The target is a response regulator receiver protein.

Target sequence: MRPPLKIFYMEDDSQLADLLDCRLKKLGYDVCGHADNAGAAVDGIRTSEPDIALLDIELQGRNEGIAVGDYLLNNTDIPFVYMTGHDESEILEQARRTVPDGFLLKPFDERQLRVAVEMAMRKD

Starting minibinder: MKKRKGEESSFEALAFFLLALVVNKLIPYLEEDKEVSYEEFKKTFNEYASKFNLSDEQKKKILKKVFEKFEEYKKLFKELKNQ

A model of the two together, with the target as the first chain:
Amino acid sequence: MRPPLKIFYMEDDSQLADLLDCRLKKLGYDVCGHADNAGAAVDGIRTSEPDIALLDIELQGRNEGIAVGDYLLNNTDIPFVYMTGHDESEILEQARRTVPDGFLLKPFDERQLRVAVEMAMRKD
Amino acid sequence: MKKRKGEESSFEALAFFLLALVVNKLIPYLEEDKEVSYEEFKKTFNEYASKFNLSDEQKKKILKKVFEKFEEYKKLFKELKNQ
């Protein structure tokens, strides 16, 4: 009997965050923390030690999710998946440099979410 | 896990992004249990990959990576549908 995966997520839209939280719990994951900004995310990840992180890419000219991804790359072995809305711009280039373990394009459903998590955790 | 930054690691990240784009386009087929031919997959992949400045060698390499990921995605997606 394996314990459920511990998932930390970062989402700054409160309605999307509520939906994501509910979906993750319904899928049987252990939501060990969440944040709506990079500083709180880094602190929360250090405290909760998640198995995987889900990071929204901020579109307001600040890449808060990418900053957290960069932190995870340089300081941890925690896999992470970006959540984004069809970004084909310079922001995508910056995100790729942090070597994420997947991308989820908004909008996505519960099945897409679960597959992305499973694929990120099945690193060869 | 992610041991070092490098050209291969950056290429793997691009493969994940291209996978996300291809899946998003082809999800109606997956929801309806329709077969996705290799030709349909490749056409969709090329549509998105053309937006990146890739050499022919890079494109061939990433096509293979994305196809492998797409096959894994389809298998998992189908398994979860039956729940």

All structures and changes in binding described here are computed predictions, not measurements.

## Design 1: L80F

L80F scores above the starting binder and becomes the template, the design on which further swaps are made. In binder helix 3, leucine rests against target R111 and R114. Phenylalanine keeps both and also reaches V115 and E118, so the larger ring probably helps by covering more of this target helix.

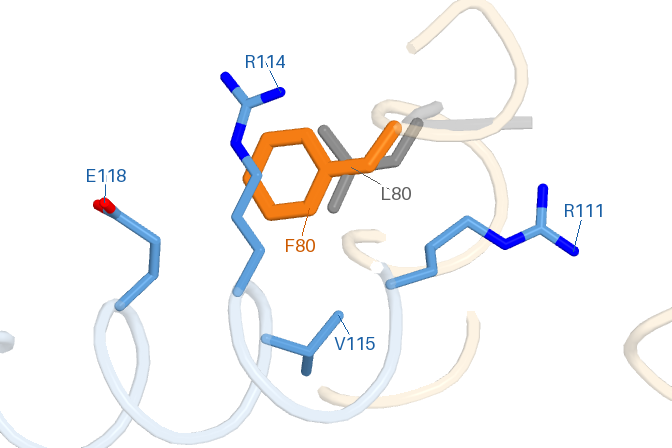
L80F, with the old side chain in gray, the new one in orange, and target R111, R114, V115 and E118 in blue. Throughout, dashed lines are the polar contacts of just the one model drawn; only those that persist from model to model count as bonds in the text.

## Design 2: E72S

E72S scores about level with the template and is not kept. The helix 3 glutamate lies against target M119 and forms a salt bridge with R122, whereas serine only grazes them. That salt bridge apparently adds little, as often happens with charge pairs exposed to water.

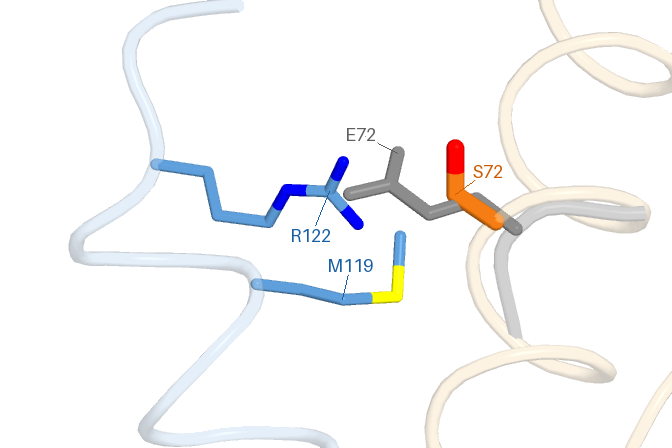
E72S beside target M119 and R122.

## Design 3: L19F

With L19F, the design is predicted to bind worse, so leucine stays. Either side chain at this helix 1 position meets target M119, and the contacts don't explain the drop. A rigid ring may simply fit less comfortably here.

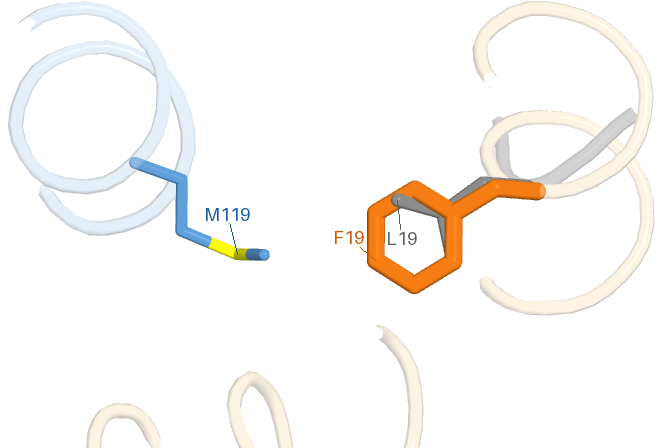
L19F next to target M119.

## Design 4: R4M/L14I

R4M/L14I makes no real difference to predicted binding, and the template stands. Binder loop residue 4 loses its contact with target L73, while isoleucine at 14 in helix 1 leans on target R96 just as leucine does. The swaps seem tolerated, at least together.

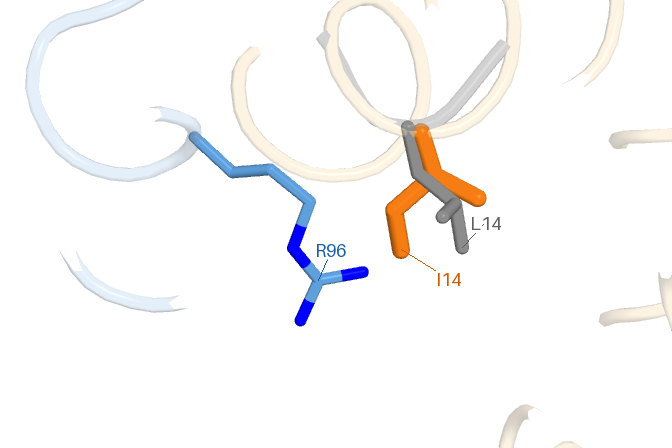
L14I with target R96.

## Design 5: L21R

L21R is predicted to bind about as well as the template and is set aside. Both residues touch target L105 from helix 1. The hydrocarbon stretch of arginine can plausibly stand in for leucine.

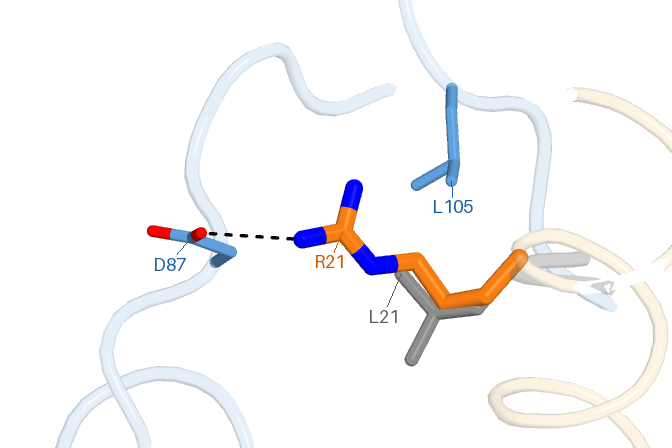
L21R near target D87 and L105.

## Design 6: S9I/F77Q

The pair S9I/F77Q scores below the template and is dropped. Binder position 9 in helix 1 stays against target V99. In helix 3, glutamine at 77 keeps target R111 but loses V115, and binder F80 also loses R111. Taking an aromatic ring off the hydrophobic valine is a likely cause, though neither swap is tested alone.

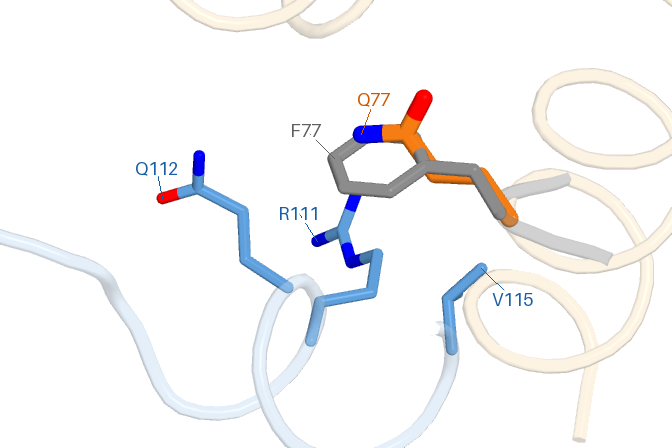
F77Q with target R111, Q112 and V115.

## Design 7: Y73S

Y73S is predicted to bind worse, so tyrosine remains. Its ring in helix 3 covers target V115 and M119, which serine hardly reaches, and binder L19 comes off M119 too. New contacts from binder E31, K69 and F77, to target R111, M119 and Q112 respectively, apparently cannot make up for the lost hydrophobic cover.

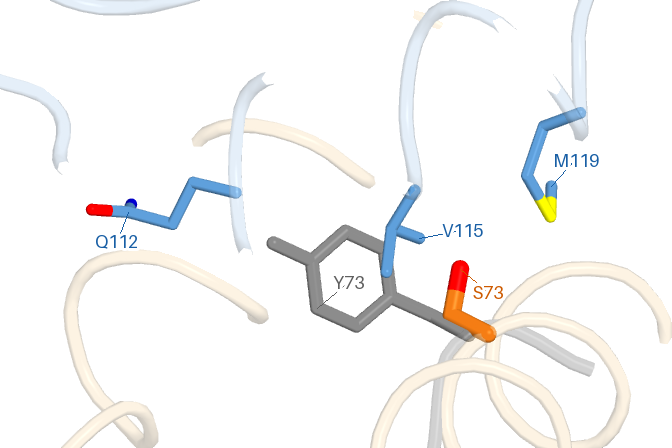
Y73S alongside target Q112, V115 and M119.

## Design 8: L19I/E31Q

L19I/E31Q comes out roughly even with the template and is not adopted. In helix 1, glutamine at 31 replaces a like-charge encounter with target D109 with a hydrogen bond, but isoleucine at 19 loses target M119. Binder F17 and F52 also pick up target R96, while binder A13 leaves target P100. Gains and losses may cancel, or each may be small.

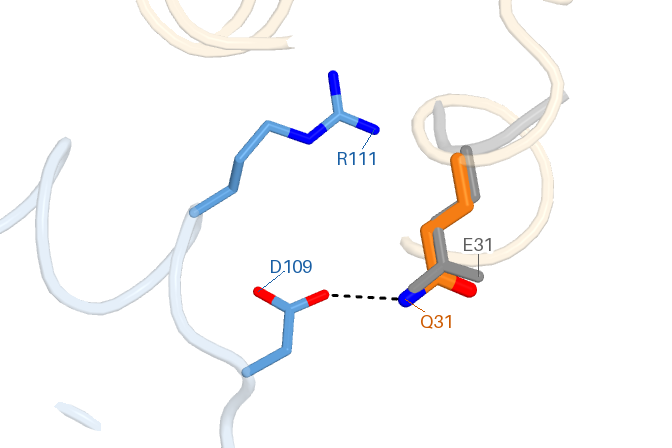
E31Q beside target D109 and R111.

## Design 9: L21Y/L30R

Together, L21Y/L30R score below the template, and both helix 1 leucines stay. Tyrosine at 21 only skims target L105 and D87, where leucine sits against L105, and arginine at 30 loses a faint touch on target R111. Binder I27 also loses target Q112. Poorer packing may outweigh a new hydrogen bond from binder Y48 to the target D87 backbone and the separation of binder E31 from target D109. The effects of the two swaps cannot be told apart.

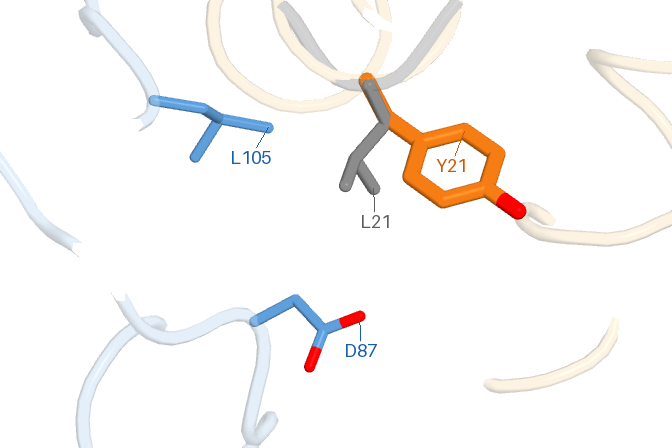
L21Y with target D87 and L105.

## Design 10: S9G/S10E

S9G/S10E is predicted to bind better and joins L80F in the template. Near the start of helix 1, glycine at 9 gives up most of the contact with target V99. Position 10 goes from brushing target R96 to lying against R97, and binder K5 gains a hydrogen bond to target N74.

A negative charge should suit these arginines, although no salt bridge appears, and glycine may let the preceding loop settle differently. Either swap, or both, could be responsible.

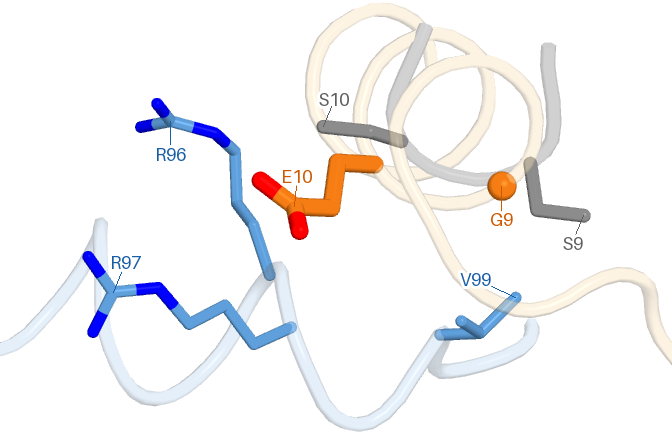
S9G and S10E with target R96, R97 and V99.

## Design 11: A13S

A13S scores much the same as the new template and is left out. Serine preserves this helix 1 position's contacts with target R96 and P100 and adds a hydrogen bond to the R96 backbone. Binder F17 reaches R96 as well. The new bond may only repay the cost of removing water from the hydroxyl.

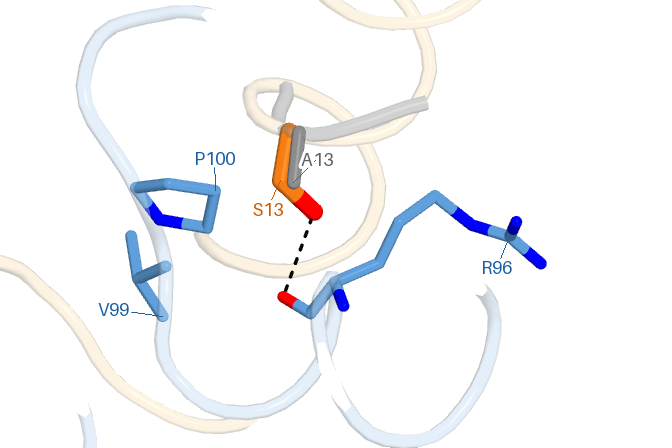
A13S among target R96, V99 and P100.

## Design 12: K69P

K69P scores far below the template and is discarded. Proline touches target M119 more than lysine does, but it lacks the backbone NH that a helix uses for hydrogen bonding. Distortion of helix 3 would fit the losses elsewhere: binder F77, F80 and F16 part from target V115, E118 and F103, respectively.

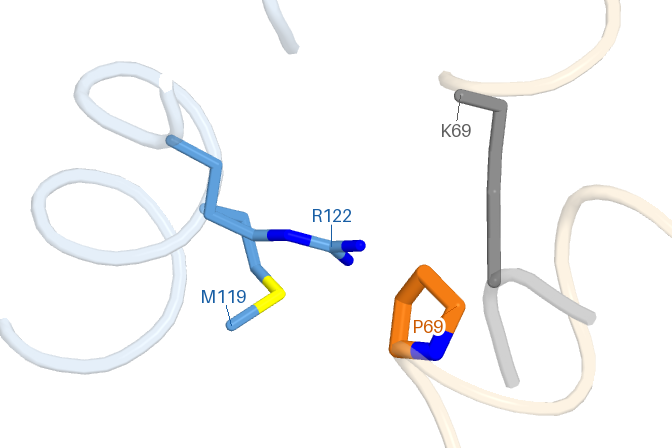
K69P near target M119 and R122.

## Design 13: A13E

Predicted binding is far worse with A13E, so alanine is retained. Glutamate still meets target R96 but trades P100 for V99, and the binder shifts on the target. Binder K3 and K5 lose target L73, and K3 loses its hydrogen bond to the target V99 backbone. Since serine is tolerated here, glutamate is probably too large, too costly to bury, or both.

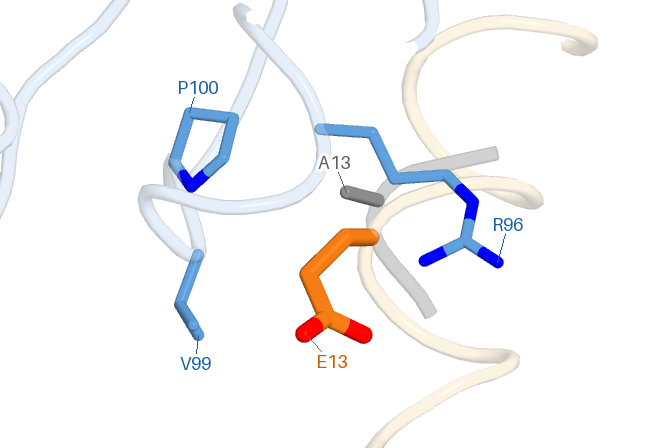
A13E among target R96, V99 and P100.

## Design 14: F16I

F16I leaves predicted binding about unchanged and is not carried forward. From helix 1, isoleucine still meets target D101 and G102 but no longer reaches F103. Binder A13 loses target P100, while binder L76 gains target M119. A smaller hydrophobic side chain seems sufficient here.

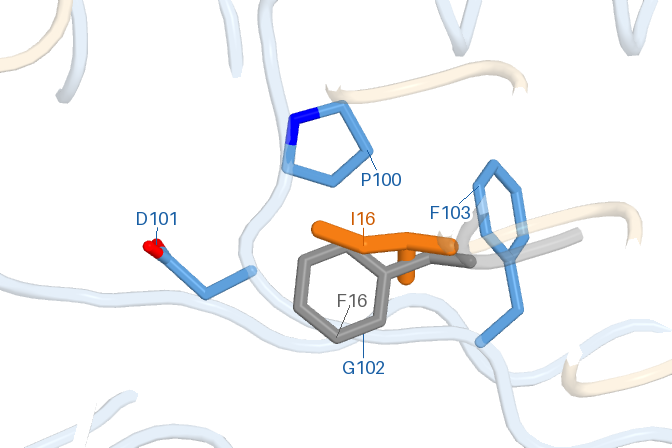
F16I with target P100, D101, G102 and F103.

## Design 15: E72D

E72D scores on a par with the template, which keeps its glutamate. The shorter aspartate holds the salt bridge to target R122 but loses M119. Together with the serine result, this suggests that binder position 72 is fairly permissive.

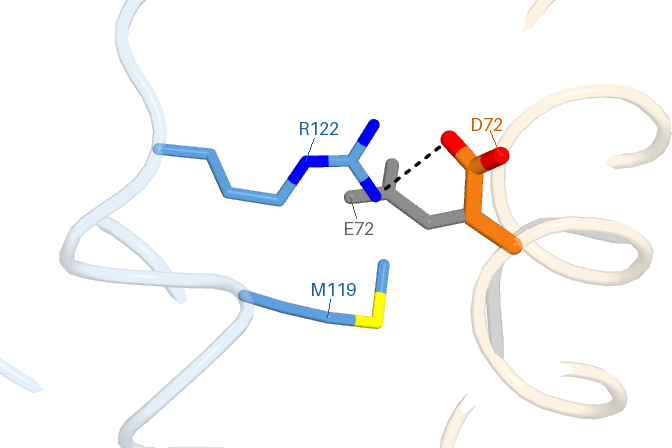
E72D beside target M119 and R122.

## Design 16: V23Y

V23Y is predicted to bind far worse and is rejected. Valine in helix 1 makes only glancing contact with target Q112, and tyrosine does little more with Q112 and V115. Around it, binder L19, F77 and F80 lose target M119, V115 and R111, respectively. Binder N24 gains a hydrogen bond to target Q112 and binder L76 reaches target M119, but the bulky ring probably upsets how helices 1 and 3 sit together on the target.

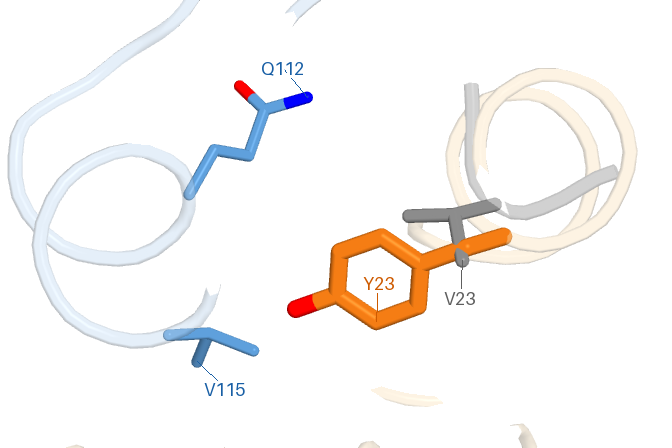
V23Y near target Q112 and V115.

## The final design and what the target wants

The best design overall is design 10, which carries S9G/S10E/L80F. It is predicted to bind better than the starting binder, and its interface is modelled with confidence.

Final sequence: MKKRKGEEGEFEALAFFLLALVVNKLIPYLEEDKEVSYEEFKKTFNEYASKFNLSDEQKKKILKKVFEKFEEYKKLFKEFKNQ

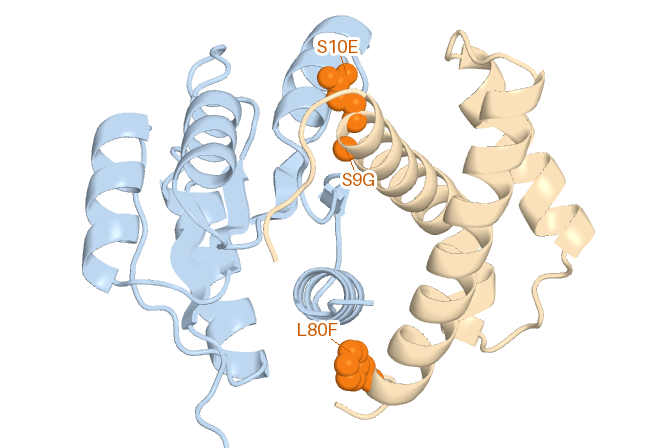
The final complex, with the target in pale blue, the binder in pale orange and the side chains that differ from the start as orange spheres.

The predictions favor aromatic side chains at binder positions 73, 77 and 80, covering the target helix from R111 to M119, especially around V115. The evidence is direct for Y73 and F80, while that for F77 comes from a paired swap.

On binder helix 1, they favor a small residue at 13, a hydrophobic one at 16, leucine over phenylalanine at 19, and the G9/E10 pair near target R96 and R97. Leucine or arginine at 21 serves against target L105. Binder F17 and A20 also contact target F103 in the model, but neither is varied.

The swaps to avoid, by these predictions, are glutamate at binder position 13, tyrosine at 23 and proline at 69 in helix 3. Positions 23 and 69 show that a residue with almost no target contact can still matter greatly. By contrast, removing the salt bridge at 72 or adding a hydrogen bond at 13 changes little, so preserving the close fit of the two helices looks more valuable than any one such polar contact.